Interviewer: The target is a bacterial DksA C4-type domain-containing protein, or possibly one domain of it: MMANPAWKPPLLRKGKEVAELLEAVLWGKEVDLACLPAPASPGEDPELRLRSFLEQIDRAIKAFDTDQYGRCECCGVDLDHLAMDQQPWLARCPAHTGRWAS

The starting design is an 80-residue minibinder: MDEEELLEELIKLVKESIGEDDENGEEKIEEFIEAFRILLYSDDEEAILRAKVALYKMDFSAEIFRAIRRIVRLFRRRKQ

Predicted structure:
């Protein structure tokens, strides 16, 4: 199924929010990072966390330009629509997210 | 003018950051200028976001990012 264009506005809003947080950090301000994905390692630099998430958002936006939005970047399967409604920046199916727990 | 001096100073800093020996240096400078112009003048929120992302990918120092932000805010506040 093709991507629903209704997912793009929430994605852009999240991108703007993350970009504003990154900007604040670059000015030396303290920011609340509770809304970000868990850090790759304990004590990960806030700037790096924000950049990483912003790059993920950018990849999702670019996927609209190439008609790849809503497909796993690793295997090409269609992503779950309910998951996309909640997290429009998703680019990987559950098998490839690294959240695969035992 | 002050705006022109600020822009020239920023471009000098960007060139120093990229380095003259970078084989893609001219391309990177052109990408910077294009993105920066969008930050200065565009009213399109998507274009602005994409320009910011492009600039963050260039791996500039925090000093350069602060200079970019300062100049953009100055231009936007003038509403000229």
């Amino acid at each position: 199924m093709m991507a629903n264009p209704a997912w793009k506005p929430p994605l852009l809003r999240k991108g703007k929010e993350v970009a504003e947080l990154l900007e604040a950090v670059l000015w030396g301000k303290e920011v609340d990072l509770a809304c970000l994905p868990a850090p790759a390692s304990p004590g990960e630099d806030p700037e790096l966390r924000l950049r990483s998430f912003l790059e993920q958002i950018d990849r999702a936006i670019k996927a609209f330009d190439t008609d790849q939005y809503g497909r796993c970047e690793c295997c090409g399967v269609d992503l779950d629509h309910l998951a996309m409604d909640q997290q429009p920046w998703l680019a990987r199916c559950p098998a490839h997210t690294g959240r695969w727990a035992s | 003018m002050d705006e022109e001096e600020l822009l020239e100073e920023l471009i000098k800093l960007v060139k120093e950051s990229i380095g003259e020996d970078d084989e893609n240096g001219e391309e990177k400078i052109e990408e910077f200028i294009e993105a920066f112009r969008i930050l200065l003048y565009s009213d399109d929120e998507e274009a602005i976001l994409r320009a910011k992302v492009a600039l963050y990918k260039m791996d500039f120092s925090a000093e350069i990012f602060r200079a970019i932000r300062r100049i953009v805010r100055l231009f936007r506040r003038r509403k000229q």

How does it sit on the target?

Designer: Its third and fourth helices lie against a helical surface. On helix 3, L49 rests against target L12 and G15, V53 against target L54 and D58, and Y56 against target L22, L26 and L54. Binder E46, R50 and K57 form salt bridges with target K8, D65 and D58, respectively. On helix 4, F65 meets target L26, and R69 reaches target E23 and W27. All structures and outcomes here are predictions, with no experimental measurements behind them.

Interviewer: Describe the change in predicted affinity from the first substitution, V53I.

Designer: Predicted affinity rises, and I53 is carried forward. This helix 3 residue still lies against target L54 and D58, while binder Y56 loses its contact with L54. Isoleucine's extra carbon may fill the space better, though it gains no new partner.

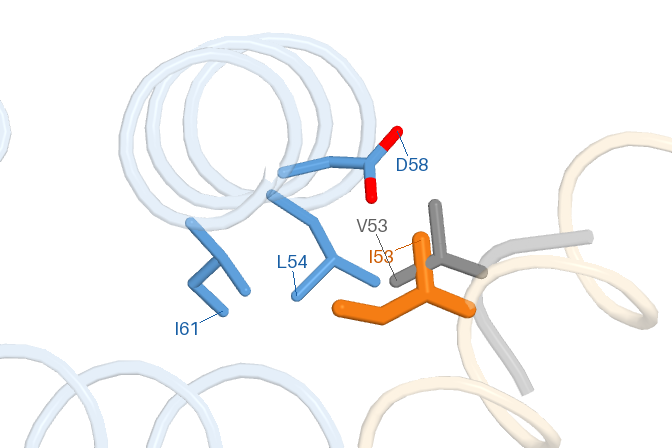
Binder V53I beside target L54, D58 and I61, with the old side chain gray, the new one orange and target residues blue. Only one of the repeated predictions is pictured each time, with dashes for its possible hydrogen bonds; the description keeps to bonds found in a majority of the models.

Interviewer: Could E46D/L49F/R50Q/R70S cost the binder some of its grip?

Designer: Yes, the predicted grip loosens greatly, and the variant is dropped. It cannot be placed reliably, so its contacts are unknown. On helix 3, it alters the partners of target K8 and D65 and introduces a ring where leucine met target L12 and G15. Binder R70, on helix 4, had no lasting contact. No single substitution can be blamed.

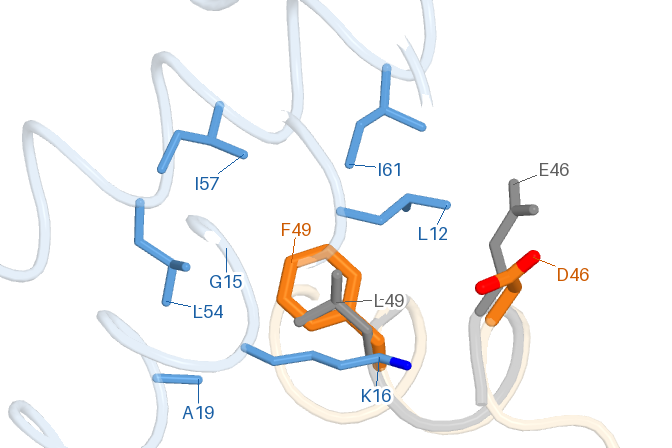
Binder L49F and E46D, with nearby target residues including L12, G15, K16 and I61.

Interviewer: I'm curious whether A62G leaves the target bound more firmly than the best design so far does.

Designer: No, about as firmly in the prediction, so alanine stays. On helix 4, it only grazes target L26, and glycine gives up that touch. Elsewhere, binder R50 gains a hydrogen bond to the backbone of target I61 and no longer sits near the like charge of target K8, without evident net benefit.

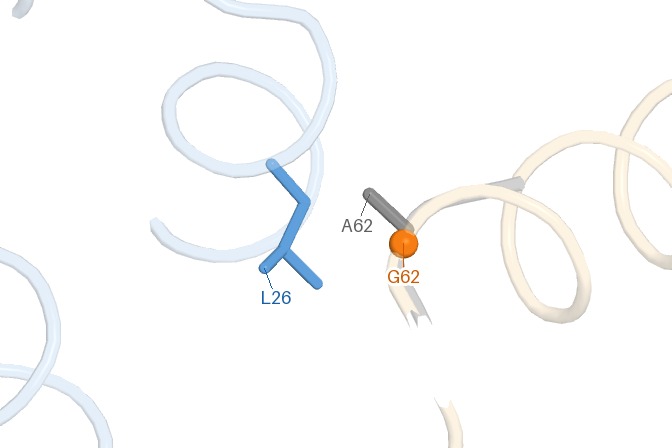
Binder A62G beside target L26.

Interviewer: Would E46Q/L49E/I53W/Y56A be a stronger or a weaker candidate?

Designer: Much weaker, the prediction suggests, and it is set aside. No dependable binding arrangement emerges. These helix 3 substitutions remove the charge facing target K8, put an acid where leucine met target L12, add bulk near target L54 and strip away the ring against target L22 and L26. Any of them might disrupt the fit.

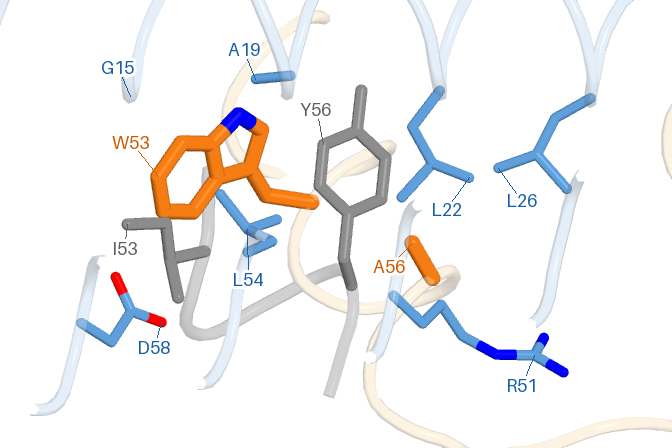
Binder Y56A and I53W, with target residues including L22, L26, L54 and D58.

Interviewer: Which better describes E3L/R78M: a stronger binder than the best design so far, or a weaker one?

Designer: A stronger one, as computed, and both substitutions are kept. Binder positions 3 and 78, on helices 1 and 4, have no consistent contact with the target before or after. The contacts do not explain this gain.

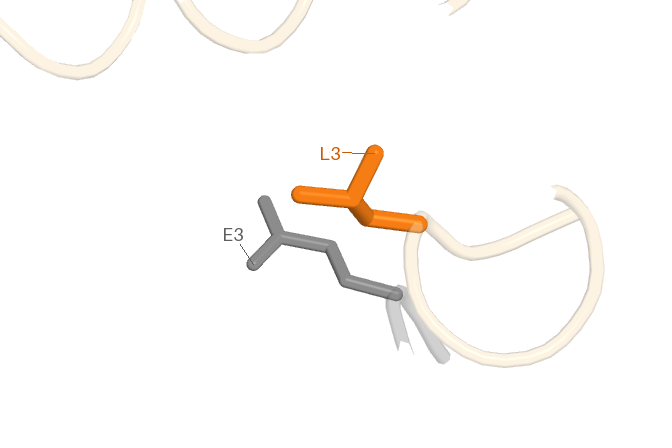
Binder E3L, with no target residue close enough to draw.

Interviewer: Tell me whether E46T/I53L/K57R/F65L leaves binding better or worse.

Designer: Far worse, by prediction, so none is kept. Binder T46 still meets target L12 but loses the salt bridge to target K8, and binder L65 only skims target L26. Binder L53 keeps the same neighbours, while R57 bridges to target E55 as well as D58. The losses may outweigh that added bridge, but this round cannot separate them.

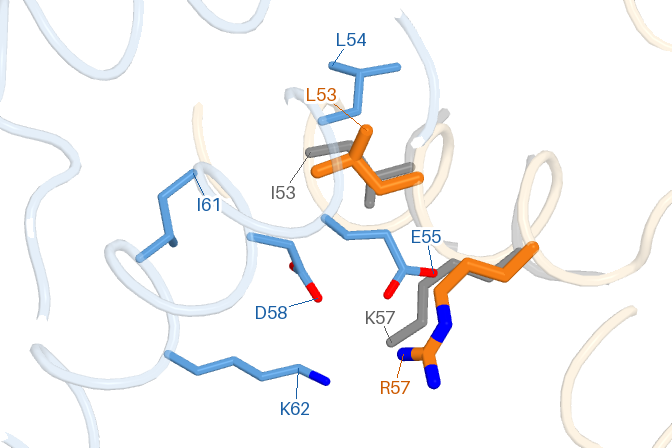
Binder K57R and I53L beside target L54, E55, D58, I61 and K62.

Interviewer: What happens to predicted affinity with R66K?

Designer: It holds about steady, and arginine stays. Either side chain at this helix 4 position lies against target W27. Both offer a long hydrocarbon stem and a positive tip, which may make them interchangeable beside that aromatic ring.

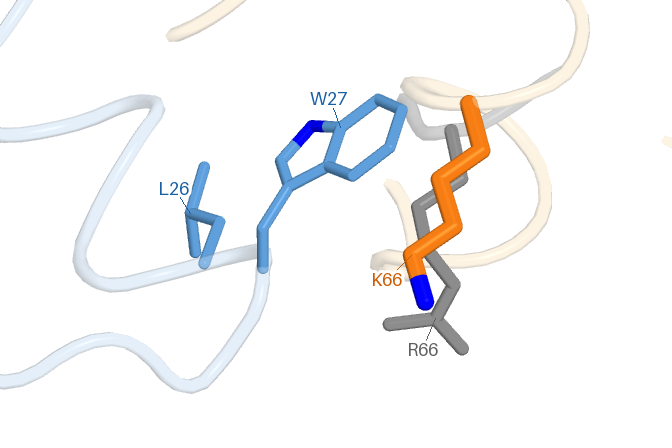
Binder R66K beside target L26 and W27.

Interviewer: Could R50S weaken the binder's hold?

Designer: Yes, the modelled hold loosens sharply, so R50 remains. The arginine lies against target I61 and pairs with target D65. Serine loses both contacts and merely brushes target D58, while binder E46 now sits near the like charge of D65. Arginine's reach and charge seem to matter here, despite the positive target K8 nearby.

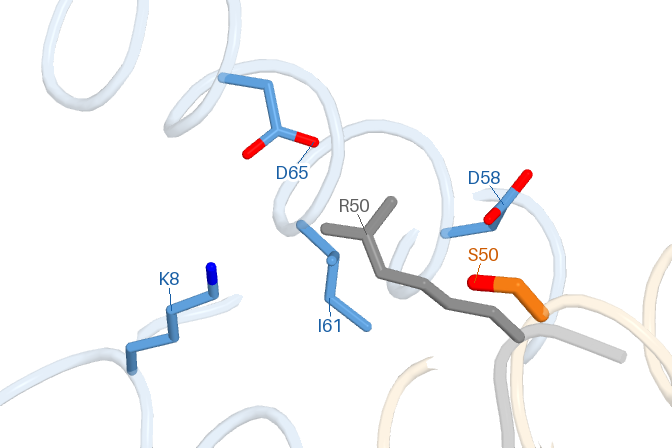
Binder R50S beside target K8, D58, I61 and D65.

Interviewer: Does L49Y/F65W/R69A leave the target bound more firmly than the best design so far does?

Designer: No, far less firmly in the prediction, and it is discarded. Larger side chains replace those meeting target L12, G15 and L26, and alanine cannot reproduce binder R69's salt bridge to target E23. Crowding or the lost charge could be responsible, but the variant's placement is too uncertain to tell.

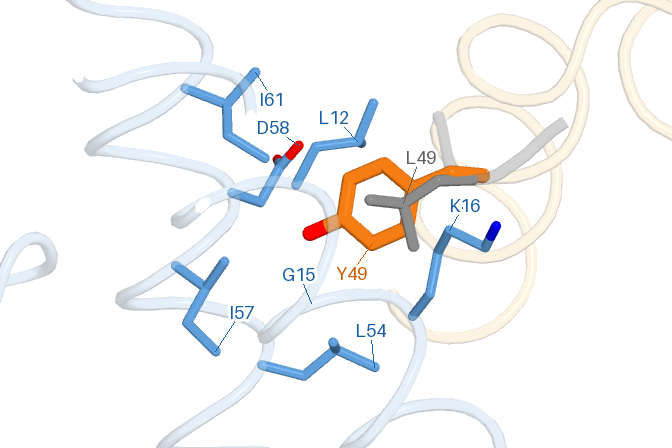
Binder L49Y, with target residues including L12, G15, K16 and L54.

Interviewer: Would E46Y/L49N/R50Y/Y56R make a stronger or a weaker candidate?

Designer: A far weaker one is predicted, so the best design so far stands. There is no trustworthy model of this complex. The tyrosines remove the charges that paired with target K8 and D65, while asparagine and arginine bring polar groups to positions that faced target leucines. Both charge pairing and nonpolar packing plausibly suffer.

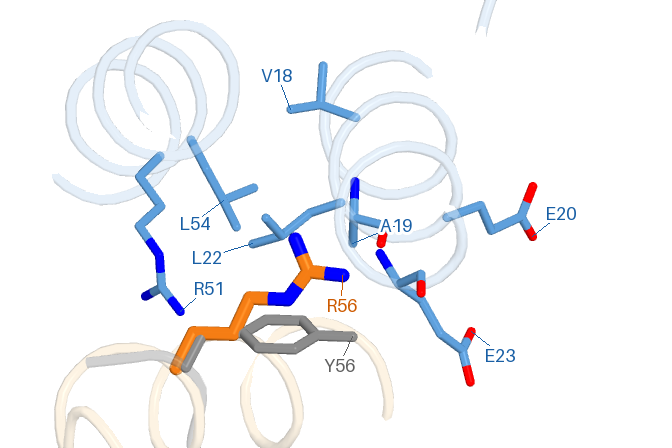
Binder Y56R, with the variant laid onto the earlier design's pose, near target residues including A19, L22, E23 and R51.

Interviewer: Is Y56L/F65I/R66F/I68V better described as a stronger binder or a weaker one?

Designer: A stronger binder, as modelled, and all four are carried forward. Binder L56 gives up target L26 but adds A19, E23 and L54, keeping target L22 and the backbone hydrogen bond with target R51. On helix 4, I65 trades target L26 for a light touch on E23, F66 takes over against target W27, and position 68 still has no regular partner.

Elsewhere, binder L49 reaches target K16, binder K57 meets target E55, and D59 in the binder's loop gains a salt bridge to target R51. Binder R69 loses target W27. The smaller leucine may let helix 3 settle more closely, but the credit belongs to the group.

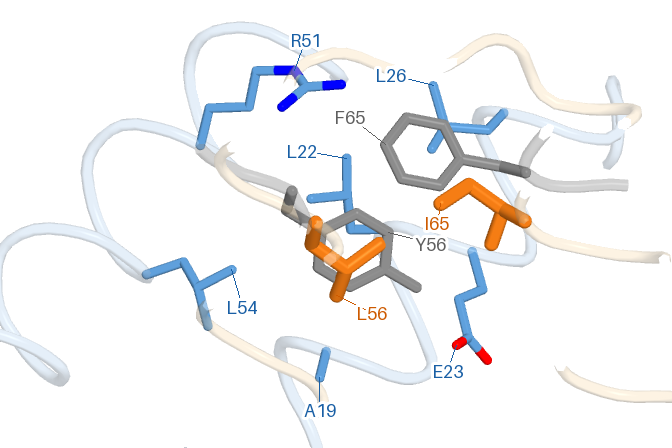
Binder Y56L and F65I beside target A19, L22, E23, L26, R51 and L54.

Interviewer: Tell me whether R50Q alone binds better or worse than the best design so far.

Designer: Worse, by prediction, and arginine is retained. Glutamine still lies against target I61 but loses the hydrogen bond to its backbone and the salt bridge to target D65. Binder E46 again ends up near that acid. A long neutral side chain apparently does only part of arginine's job.

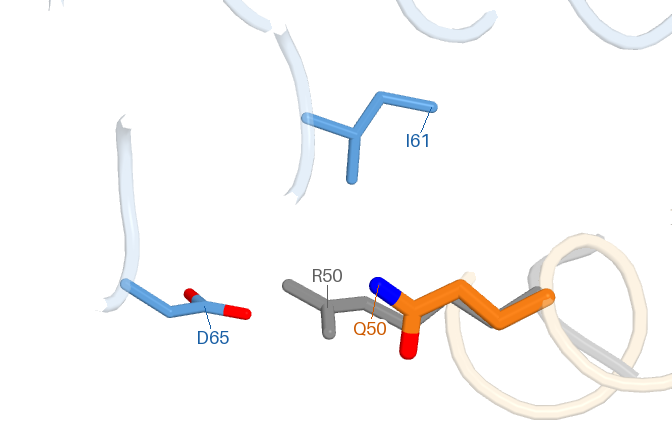
Binder R50Q beside target I61 and D65.

Interviewer: How does predicted affinity change with E46S/R50N?

Designer: It falls steeply, and neither is kept. The salt bridges to target K8 and D65 disappear, as does the hydrogen bond to target I61. The shorter side chains make only glancing contact with target L12 and I61, which probably leaves this end of helix 3 poorly anchored.

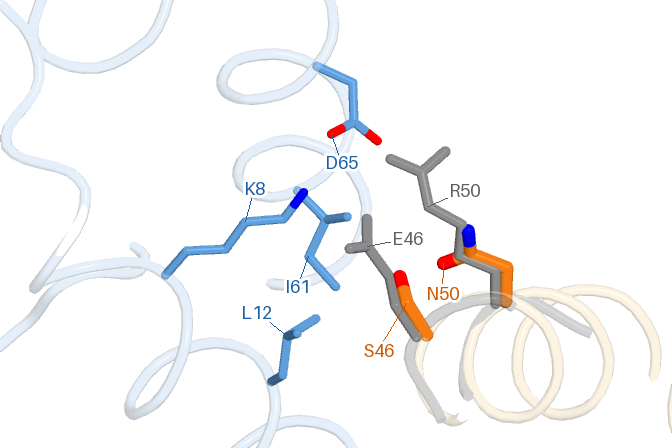
Binder R50N and E46S beside target K8, L12, I61 and D65.

Interviewer: Could L56P/F66R cost the binder some grip?

Designer: Yes, a great deal of its predicted grip, so the pair is dropped. Binder P56 keeps most of leucine's partners but loses target L54, and binder R50 loses its hydrogen bond to target I61. Binder R66 still meets target W27. Proline tends to distort helices, making it the likelier cause, though this round does not isolate it.

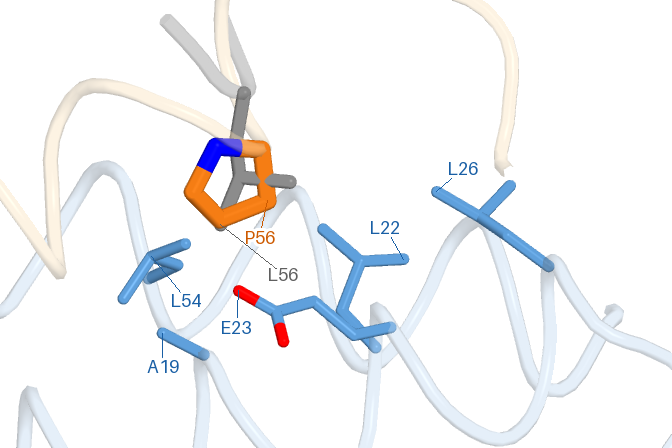
Binder L56P beside target A19, L22, E23, L26 and L54.

Interviewer: I'm curious whether E46M/L49V/R50E/K57N holds the target more firmly.

Designer: No, much less firmly, as computed, and it is not adopted. Binder M46 touches target K8 and L12 without a salt bridge, and V49 loses target G15. Binder E50 pairs with target K8 but faces the like charge of target D65. Binder N57 replaces bridges to target E55 and D58 with a hydrogen bond to D58. Poorer charge matching is a plausible cause, despite a new bridge from binder K52 to target E23.

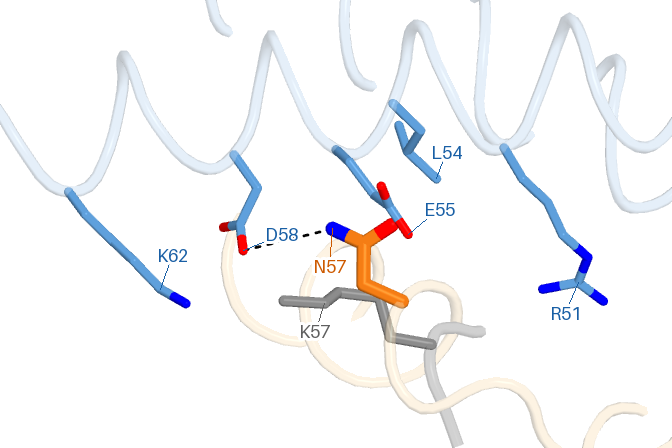
Binder K57N beside target R51, L54, E55, D58 and K62.

Interviewer: Would R50V/K52I/L56F/A62S be a stronger or a weaker candidate?

Designer: Weaker, it seems from the prediction, so it is left behind. Binder V50 loses the bridge to target D65 and hardly reaches target I61. Binder I52 and S62 have only faint contact with target A19 and L26, respectively, and binder D59 loses its bridge to target R51. Binder F56 and F66 both gain target L26, but that apparently cannot compensate.

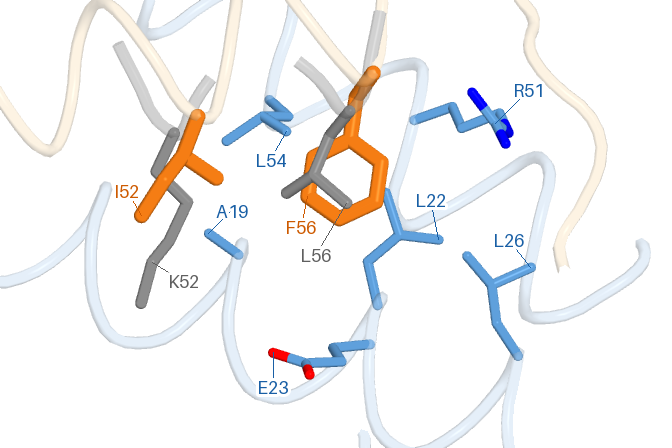
Binder L56F and K52I beside target A19, L22, E23, L26, R51 and L54.

Interviewer: Which describes K52R/A62G/A67L: stronger than the best design so far, or weaker?

Designer: Stronger, as predicted, and all three are kept. On helix 3, R52 retains lysine's contact with target A19 and adds salt bridges to target E20 and E23. On helix 4, G62 only brushes target L26 and W27, where alanine rested against L26, and position 67 remains without a stable contact. Arginine's broad charged tip suits neighbouring acids and may explain the gain, but it is never tested alone.

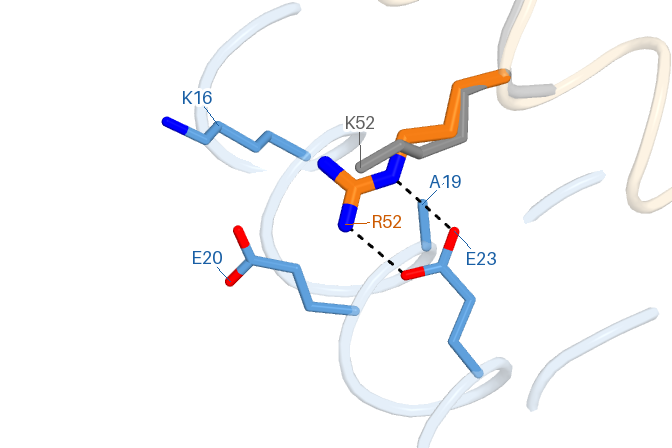
Binder K52R beside target K16, A19, E20 and E23.

Interviewer: Which design comes out best overall?

Designer: The one carrying E3L/K52R/V53I/Y56L/A62G/F65I/R66F/A67L/I68V/R78M. It is predicted to bind far better than the start, and its interface is modelled with confidence.

Its sequence is: MDLEELLEELIKLVKESIGEDDENGEEKIEEFIEAFRILLYSDDEEAILRARIALLKMDFSGEIIFLVRRIVRLFRRMKQ

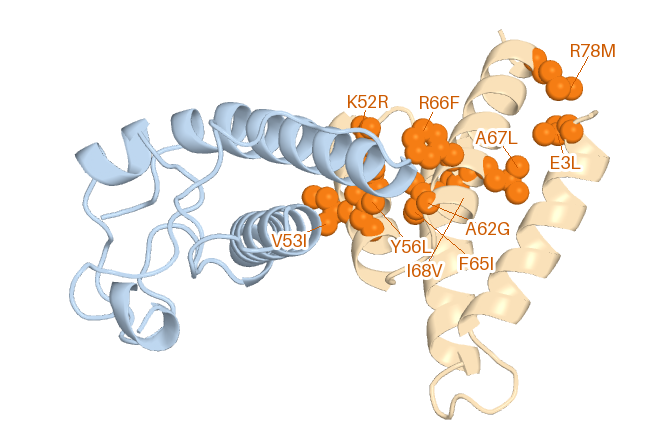
The whole final complex, with the target pale blue, the binder pale orange and side chains that differ from the start as orange spheres.

Interviewer: So what does this target want from a binder?

Designer: The predictions favor medium-sized nonpolar side chains along helix 3. Binder L49 covers target L12, G15 and K16, binder I53 meets target L54 and D58, and binder L56 sits among target A19, L22, E23 and L54. Of these, only isoleucine's advantage over valine is shown in isolation.

Around that strip, they favor complementary charges. The clearest case is binder R50, reaching target I61 and D65, where every replacement tried belongs to a poorer design. The best design also pairs binder E46 with target K8, R52 with target E20 and E23, K57 with target E55 and D58, and D59 with target R51. Helix 4 adds F66 against target W27, with I65 and R69 at target E23.

The predictions argue against shortening or neutralizing binder R50. Less certainly, since these substitutions come in groups, they also discourage removing the charge at binder position 46 or 57, placing aromatic or polar residues at 49, and putting proline, alanine or arginine at 56.